# A helical minibinder against a Deinococcus PTS EIIA domain

An arginine in a surface loop marks one edge of the site examined here, on a PTS EIIA type-4 domain-containing protein from Deinococcus. Beside it lies a largely nonpolar helical face, bordered by charged residues and a loop near the C-terminus. All structures and effects on binding were computed by structure prediction, and none was measured.

Target sequence, possibly one domain of the protein: MSTAIVVVAHTQQLAQSVLELTLQMTRTPHQLWAVGGTDHGGVGTSAHKIEMALQEALEKHEGAVLLLDLGSACLNARIASEKFRDRPVYIAEAPLVEGTILAGVAAAAGEVPEVVKARAEEARNIRKVIGGLE

Starting 82-residue minibinder: SDASARIRGRIFEATRDMPAEQQLRLARRAIKLVPDPGEKDEAQREAEQLARAVEDGDPGASFHIRLLLLNALNPIFDALEQ

Backbone model:
Amino acid sequence: MSTAIVVVAHTQQLAQSVLELTLQMTRTPHQLWAVGGTDHGGVGTSAHKIEMALQEALEKHEGAVLLLDLGSACLNARIASEKFRDRPVYIAEAPLVEGTILAGVAAAAGEVPEVVKARAEEARNIRKVIGGLE
Amino acid sequence: SDASARIRGRIFEATRDMPAEQQLRLARRAIKLVPDPGEKDEAQREAEQLARAVEDGDPGASFHIRLLLLNALNPIFDALEQ
Repeated sequence: MSTAIVVVAHTQQLAQSVLELTLQMTRTPHQLWAVGGTDHGGVGTSAHKIEMALQEALEKHEGAVLLLDLGSACLNARIASEKFRDRPVYIAEAPLVEGTILAGVAAAAGEVPEVVKARAEEARNIRKVIGGLE
Repeated sequence: SDASARIRGRIFEATRDMPAEQQLRLARRAIKLVPDPGEKDEAQREAEQLARAVEDGDPGASFHIRLLLLNALNPIFDALEQ
């Protein structure tokens, strides 16, 4: 039993692309879910779609960590998570791409959901513009 | 395999608190074992760029070095599993 990573984005295509990048590094397809778009295929999120991804993930894993593309996804992610409040399900306060990579690698290492969340949130401190590359 | 992914993930986690100089030494050692010459050369160039960030004391270098290490380990483990 381990931790699932659920990538939530305003389009399915964005969520899937972040998942695919992460998968290239972690090689753990059974730990990654991507969900995006409204119930009607528009730009946005759906609490129902997020809930279905969580239901599938939590059948296979002890807990889950959600990563969001934008803060406007947070309400729907919280609504979806309420159905699983008896399980370790967390929304990470982290940038989407770096946070998903850090979460994914921690999950691949077998870390528990609380640690996976913490690793994702360390991404807030990652600089993209580093010395020697200016 | 799941076991290979677990090992690579454990290496990544174990290096999180190492000094950046040590992380870079590990990445360079792994890069030498990359089977494909083109991939090896590209990874070596990345390591040289990150060495400058380490010399400057840039706290952001660690993530990039650890990711470089992880990406070098992948083709090594792929080759070992054949």

The binder met the target mainly through helices 1 and 4 and the loop containing its Asp58. Each trial was compared with the parent sequence, meaning the best design up to that point. Edited residues always belong to the binder.

## Helix 2 and the rim of the site

Trial 1 changed Arg25 to Ala in helix 2, where the arginine had no stable contact with the target. With this edit, predicted affinity held about level. Alanine made no contact either, as suits a position outside the interface, and the parent sequence was retained.

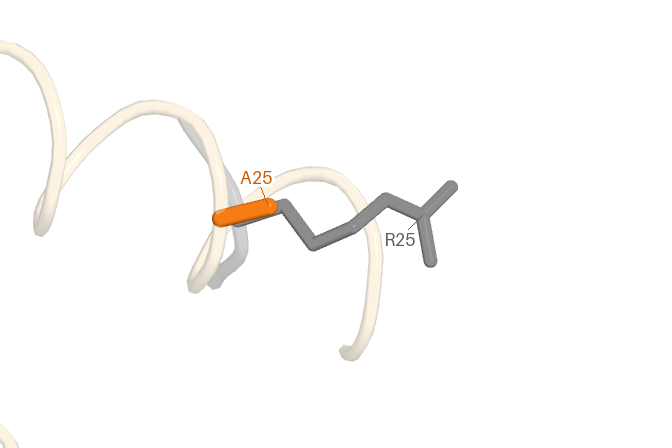
Arg25 to Ala, with no target residue near enough to draw; in the close-ups, old side chains are gray, new ones orange and target residues blue. The close-ups each come from a single predicted structure, whose polar contacts are dashed; some don't hold up in repeat predictions, and the text doesn't count them.

Trial 2 changed Gly9 to Met in helix 1, where glycine grazed the target's Val105 and Ala109. The variant's modelled hold was weaker, and it was rejected. Methionine reached the target's Thr26, Val105, Ala108 and Ala109, but binder Arg10 lost its salt bridge to target Glu111, and binder Glu13 its packing against target Arg119. So long a side chain may have propped the helix away from the surface.

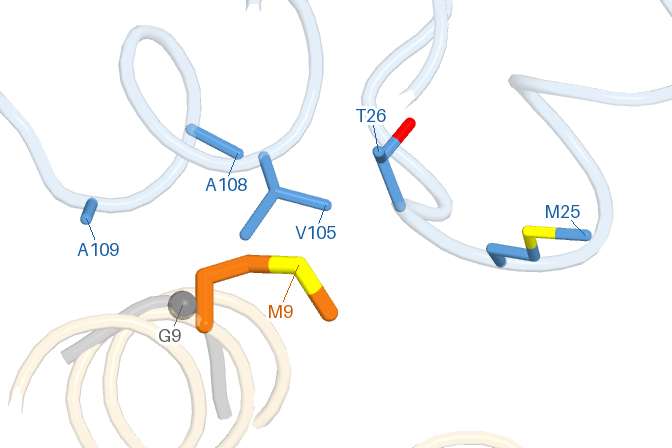
Gly9 to Met, with target Met25, Thr26, Val105, Ala108 and Ala109.

Trial 3 changed Asn74 to Asp in helix 4. The asparagine hydrogen-bonded to the backbone of target Gln24 and Met25 and lay against Arg27, the loop arginine. The model suggested much looser binding, and the edit was discarded. Aspartate formed a salt bridge with Arg27, and some packing appeared elsewhere, but both backbone bonds went, as did the packing of binder Glu13. An amide can donate hydrogen bonds to backbone carbonyls and a carboxylate cannot, which probably outweighed the new charge pair.

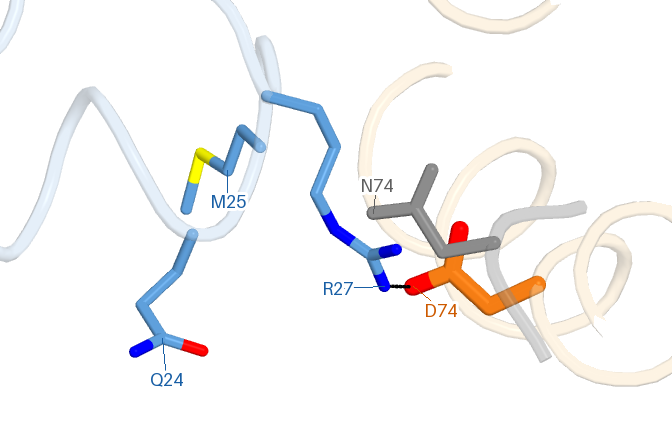
Asn74 to Asp, with target Gln24, Met25 and Arg27.

Trial 4 changed Asp78 to Glu, lengthening a helix 4 acid paired with target Arg27. The edit appeared to have little effect on predicted binding and was not adopted. The salt bridge survived, presumably because the flexible arginine could meet either acid.

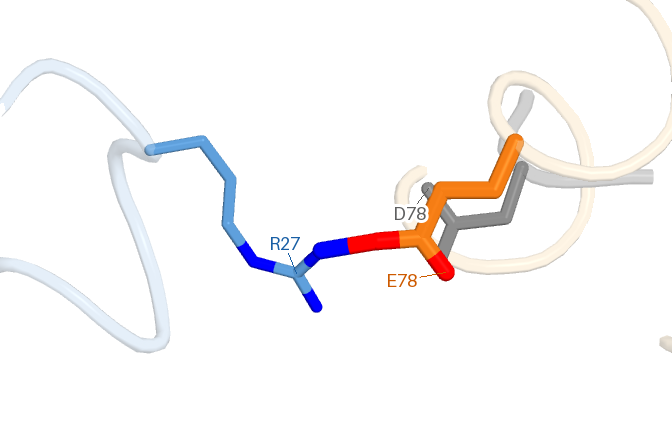
Asp78 to Glu, with target Arg27.

## Helix 1 and its neighbours

Trial 5 changed Arg10 to Glu. The arginine rested on target Ala109 and formed a salt bridge with Glu111. Computed binding deteriorated sharply, so arginine stayed. Glutamate still touched Ala109, and binder Arg6 gained a hydrogen bond to that residue's backbone, but the salt bridge was gone. Another acid was probably unwelcome near target Glu111, which already had binder Glu13 close by.

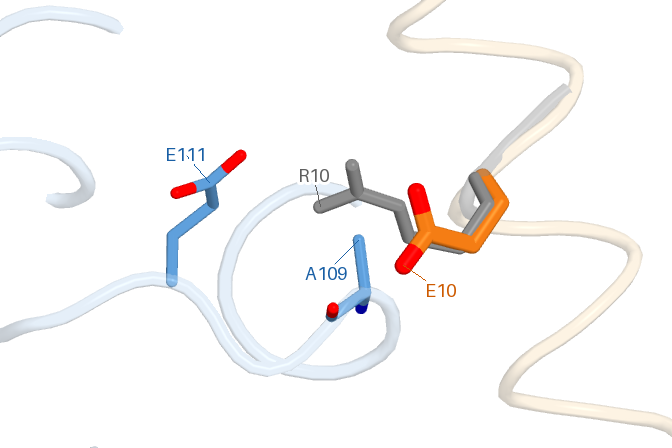
Arg10 to Glu, with target Ala109 and Glu111.

Trial 6 changed Arg8 to Gln, removing a positive charge near target Arg27. With glutamine in place, predicted affinity fell, and the edit was dropped. Glutamine found no lasting partner, and the bridge from binder Arg10 to target Glu111 disappeared. Relieving a like-charge pair might have been expected to help, and the contacts did not clearly explain the result.

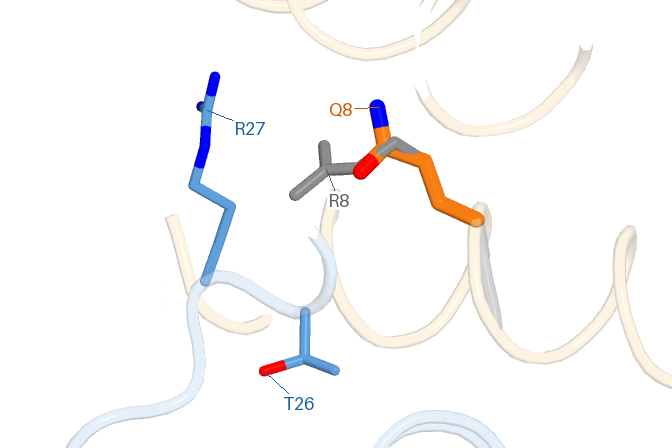
Arg8 to Gln, with target Thr26 and Arg27.

Trial 7 combined Ala5 to Ser, Arg10 to Ala and Asn74 to Thr. Ala5 had brushed target Thr26, Arg27, Thr28 and Ala108, while Arg10 paired with Glu111 and Asn74 bonded to the Gln24 and Met25 backbone. The variant's computed grip was weaker, and it was set aside. Serine bonded to the backbone of target Thr26 and Arg27, but alanine only skimmed Ala109, and threonine kept just the Arg27 contact. The lost polar interactions were plausible causes, although no edit could be singled out.

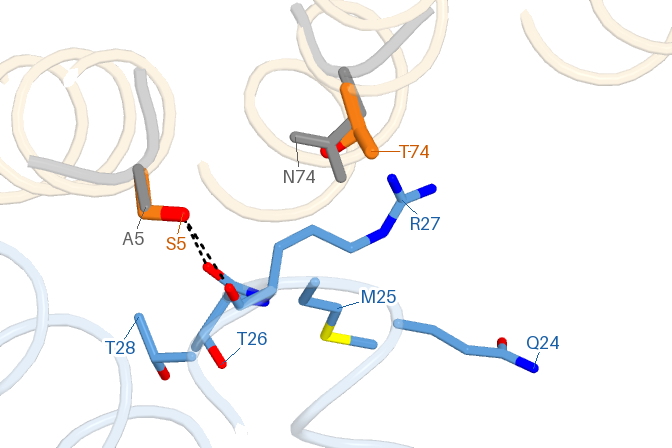
Ala5 to Ser and Asn74 to Thr, with target Gln24, Met25, Thr26, Arg27 and Thr28.

Trial 8 changed Phe12 to His, replacing a ring seated on target Leu102 and Val105. The modelled complex indicated looser binding, and phenylalanine was kept. Histidine reached only Val105. Its smaller, more polar ring probably covered this hydrophobic patch less well.

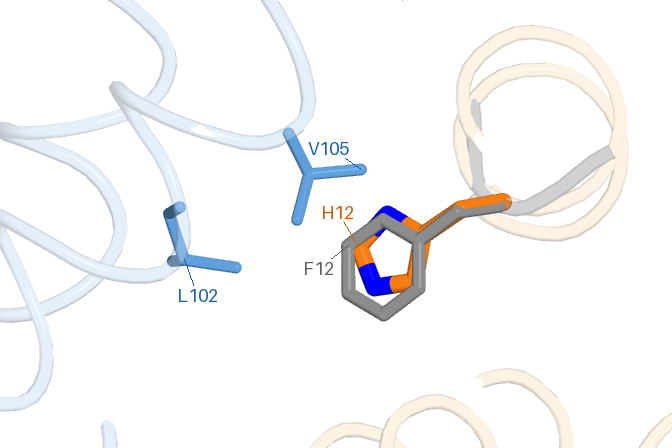
Phe12 to His, with target Leu102 and Val105.

Trial 9 changed Glu13 to Asp. The glutamate lay against target Ala106 and Arg119, forming a salt bridge with the latter despite the nearby Glu111. The edit was predicted to impair binding and was rejected. Aspartate kept the bridge and remained near Glu111, but lost the packing, and binder Arg10 lost its own bridge. Glutamate's extra methylene seemed to supply useful surface contact.

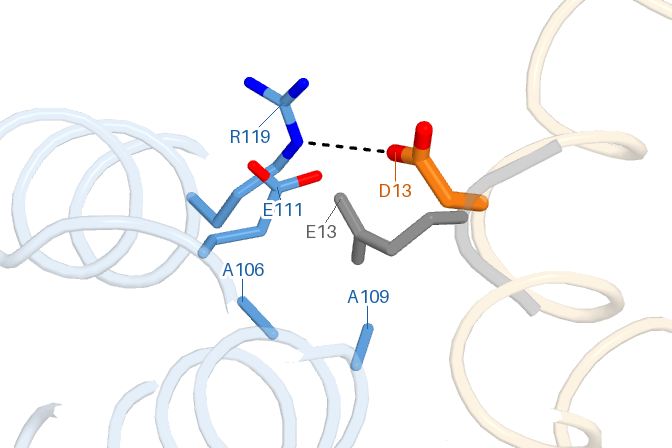
Glu13 to Asp, with target Ala106, Ala109, Glu111 and Arg119.

Trial 10 changed Arg16 to Gln. The arginine ran alongside target Arg119, despite their like charges, and paired with Glu122. Modelled binding deteriorated, leaving the parent sequence in place. Glutamine offered only a hydrogen bond to Glu122, and the binder's Arg10 bridge again vanished. Arginine's reach and charge probably repaid any repulsion from Arg119.

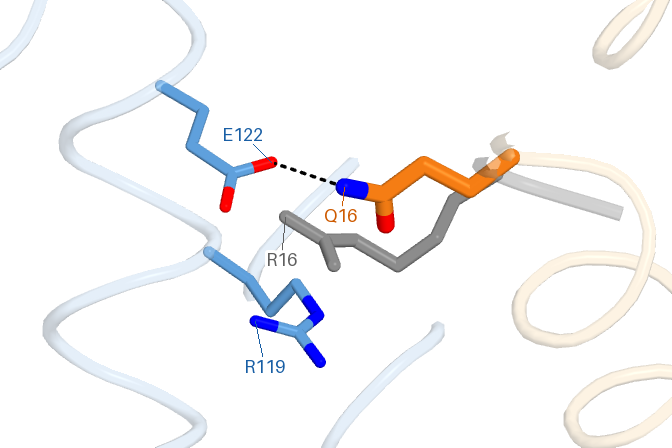
Arg16 to Gln, with target Arg119 and Glu122.

## The nonpolar face and the start of helix 1

Trial 11 combined Phe12 to Tyr, Phe63 to Tyr and Asn74 to Gln. Phe12 covered target Leu102 and Val105, Phe63 in helix 4 contacted Glu98, Leu102 and Ile126, and Asn74 bonded to the Gln24 and Met25 backbone. Predicted affinity declined, and none of the edits was retained. Tyr12 preserved its packing, Tyr63 lost Glu98, and Gln74 touched only Arg27; the binder's Arg10 bridge also went. A longer amide may have been misplaced for the backbone bonds, but its share of the decline was unresolved.

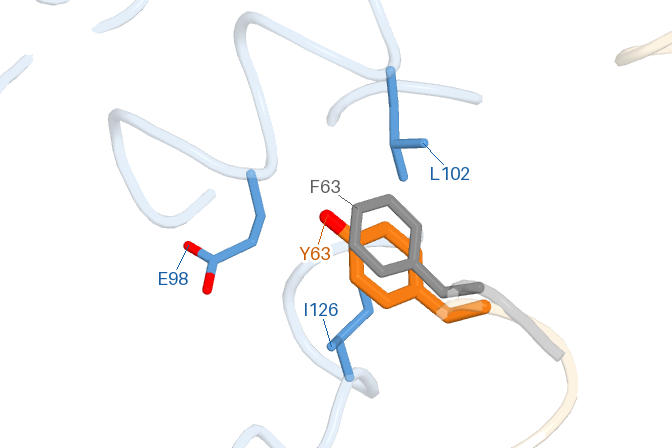
Phe63 to Tyr, with target Glu98, Leu102 and Ile126.

Trial 12 combined Ala5 to Leu, Arg6 to Gly and Leu50 to Ser. Ala5 lightly touched the target's Arg27 loop and Ala108, Arg6 rested on Ala109, and Leu50 in helix 3 grazed Ile130. The variant's modelled hold was far weaker, and it was discarded. The pose shifted, bringing Leu5 onto target Ala109 and Gly110 and Gly6 into a backbone hydrogen bond with Ala108. Ser50 made no stable contact, and the binder's Arg10 bridge was lost despite new packing elsewhere. Glycine and serine may have destabilized their helices, though the edits were not separated.

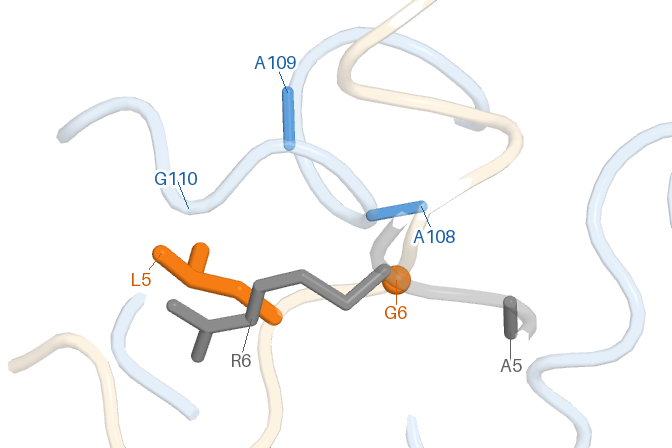
Ala5 to Leu and Arg6 to Gly, with the old binder laid onto the new pose beside target Ala108, Ala109 and Gly110.

Trial 13 changed Asp2 to Glu at the tip of helix 1, which just reached target His30. The model suggested essentially unchanged binding, and the parent sequence stood. Glutamate made no persistent contact, consistent with a peripheral position.

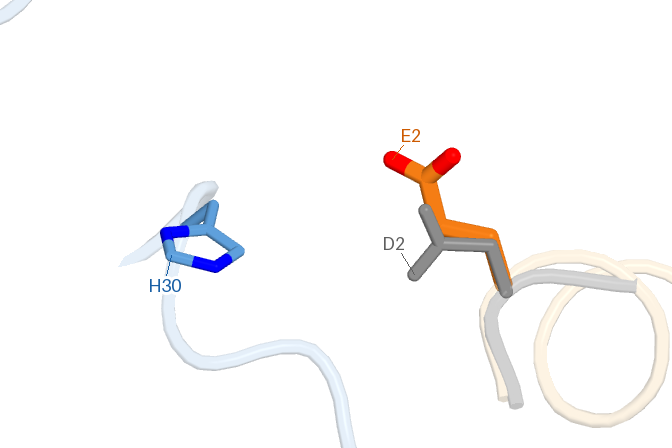
Asp2 to Glu, with target His30.

Trial 14 combined Ala5 to Ile, Gly9 to Ala and Pro75 to Leu. Ala5 and Gly9 only brushed the target, around Arg27 and Ala109 respectively, and Pro75 in helix 4 had no regular contact. The combination was predicted to improve binding and became the parent sequence. Ile5 settled against target Arg27, Ala9 against Ala108 and Ala109, and binder Phe63 gained Ile101, while Leu75 remained out of contact.

The gain came despite the loss of the binder's Arg10 bridge and of its bonds from His64 and Asn74 to the backbones of target Arg127 and Gln24. Alanine may have filled a space too shallow for methionine, and replacing glycine and proline may have steadied the helices, but no edit was isolated.

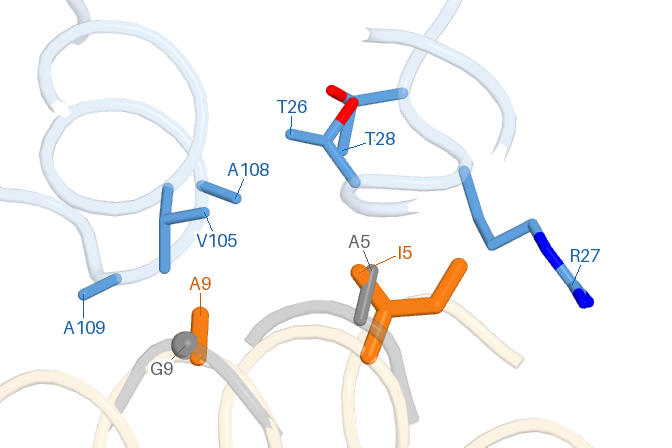
Ala5 to Ile and Gly9 to Ala, with target Thr26, Arg27, Thr28, Val105, Ala108 and Ala109.

## Helix 4 and the target's C-terminal loop

Trial 15 changed Phe63 to His, at a ring now touching target Glu98, Ile101, Leu102 and Ile126. Computed binding held roughly steady, and the edit was not carried forward. Histidine kept only Leu102 and Ile126, but binder His64 regained its bond to the target's Arg127 backbone, perhaps offsetting the lost packing.

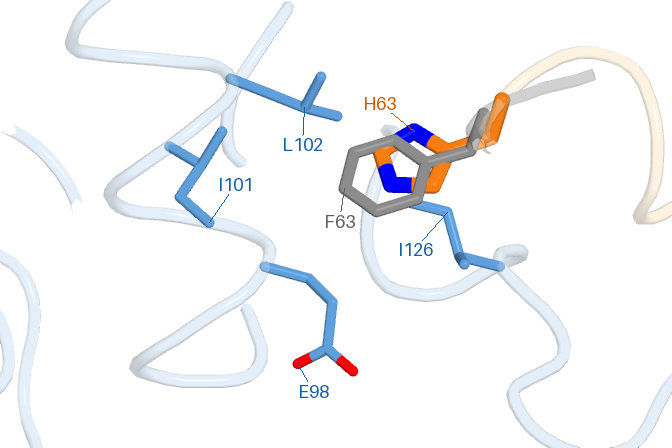
Phe63 to His, with target Glu98, Ile101, Leu102 and Ile126.

Trial 16 changed His64 to Tyr, where histidine in the parent sequence contacted only target Ile130. With tyrosine introduced, predicted affinity rose, and this variant became the parent sequence. Tyrosine spanned target Ile126 and Ile130 and hydrogen-bonded to the backbone of Arg127, whose side chain formed a salt bridge with binder Asp58. A large ring tipped with a hydroxyl seemed well suited to a loop offering both nonpolar side chains and exposed backbone.

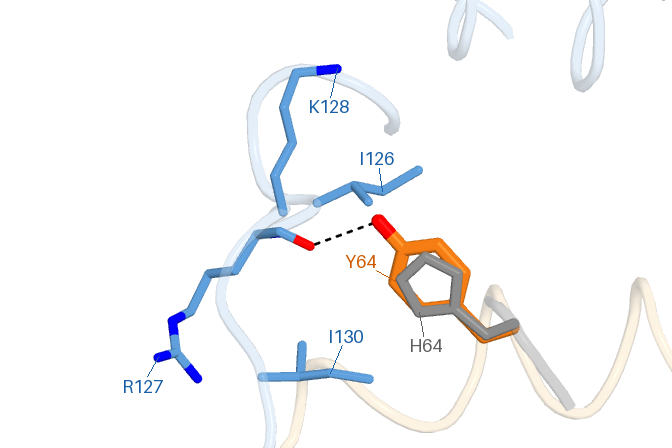
His64 to Tyr, with target Ile126, Arg127, Lys128 and Ile130.

Trial 17 changed Tyr64 to Asp, replacing the ring that joined target Ile126, Arg127 and Ile130. The variant's computed hold was weaker, so tyrosine remained. Aspartate scarcely reached Ile130 and made no salt bridge with the basic residues nearby. It was probably too short and polar to cover the isoleucines.

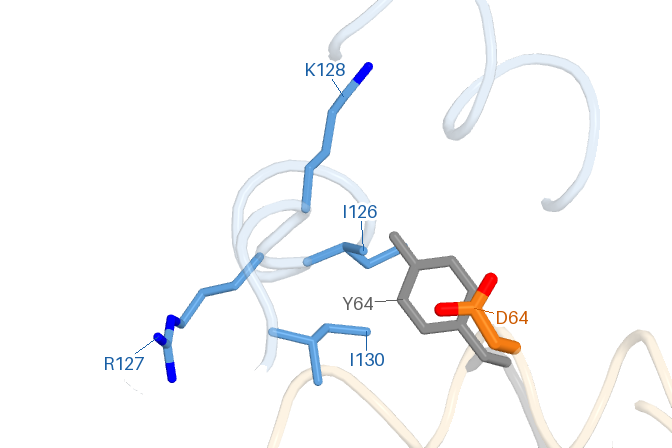
Tyr64 to Asp, with target Ile126, Arg127, Lys128 and Ile130.

Trial 18 combined Ile5 to Ala, Ala9 to Gly and Tyr64 to His. The outgoing residues contacted, respectively, the target's Arg27, its Ala108 and Ala109, and its C-terminal loop. The modelled complex pointed to looser binding, and these reversions were rejected. Positions 5 and 9 returned to glancing contact, and His64 held only Ile130. Binder Asn74 recovered its bond to target Gln24, but Arg6 lost a bond to the Ala108 backbone and Asp58 its salt bridge. Reduced packing probably contributed, and Leu75 alone did not sustain the earlier gains.

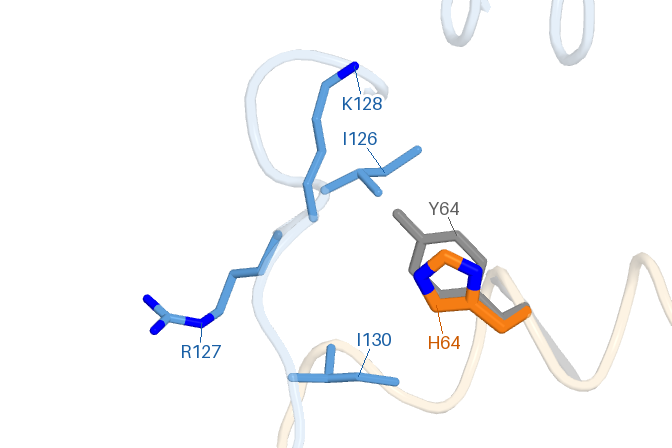
Tyr64 to His, with target Ile126, Arg127, Lys128 and Ile130.

Trial 19 combined Asp58 to Asn, Leu70 to His and Asn74 to Lys. Asp58 paired with target Arg127, touched Ile130 and bonded to the Gly131 backbone; Leu70 lay against Met25 and Val105; and Asn74 bonded to the Met25 backbone beside Arg27. The edits were predicted to impair binding severely and were discarded. The binder could not be placed reliably, so no new contacts could be assigned. A neutralized acid, a polar ring on a hydrophobic patch and a lysine near Arg27 were all possible causes.

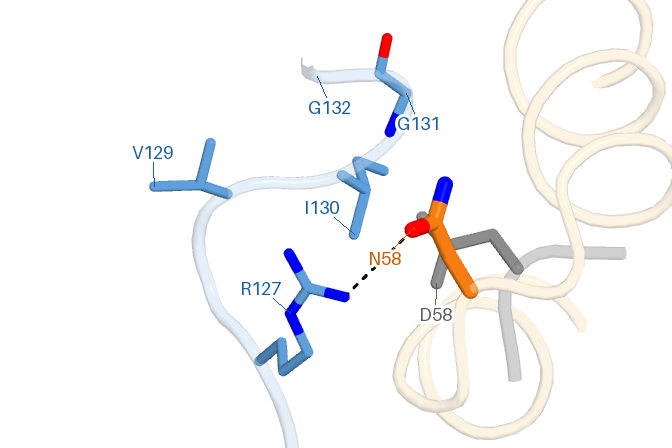
Asp58 to Asn, with target Arg127, Val129, Ile130, Gly131 and Gly132.

## What the predictions favor at this site

The best design came from trial 16 and carried Ala5 to Ile, Gly9 to Ala, His64 to Tyr and Pro75 to Leu. Its interface was confidently modelled, and it was predicted to bind better than the starting design.

Final sequence: SDASIRIRARIFEATRDMPAEQQLRLARRAIKLVPDPGEKDEAQREAEQLARAVEDGDPGASFYIRLLLLNALNLIFDALEQ

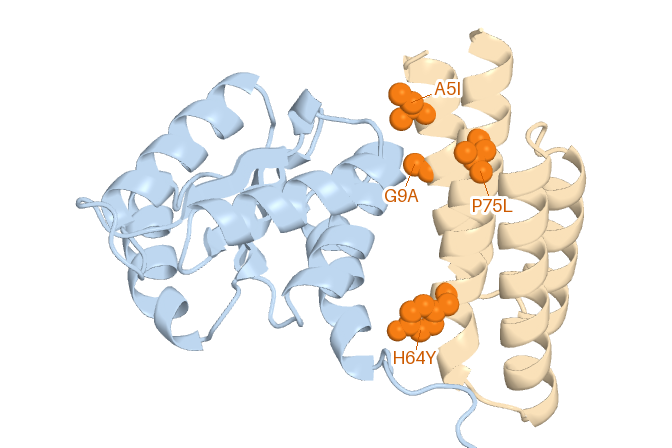
The final complex, with the target pale blue, the binder pale orange and side chains that differ from the start as orange spheres.

The predictions favored a nonpolar centre, with binder Phe12, Phe63, Leu67 and Leu70 covering the target surface formed by Met25, Ile101, Leu102, Val105 and Ile126. Histidine was tolerated at binder position 63 but not at 12. Tyr64 gave the clearest gain from a single edit, combining packing with a backbone hydrogen bond. Ile5 and a small Ala9 were favored as part of a group with Leu75.

Around this centre, the models favored a long acid at binder position 13 for target Arg119, arginine at 16 for Glu122, and asparagine at 74 for the Met25 backbone. Either acid served at position 78 opposite target Arg27, while Asp58 engaged the C-terminal loop but was never edited alone. Arginine was preferred at binder positions 8 and 10, although the final design lacked the bridge to target Glu111.

The changes most strongly disfavored on their own were acids at binder positions 10 and 74. The predictions also argued against a long side chain at position 9, shorter ones at 13 and 16, and a small acid in place of the ring at 64.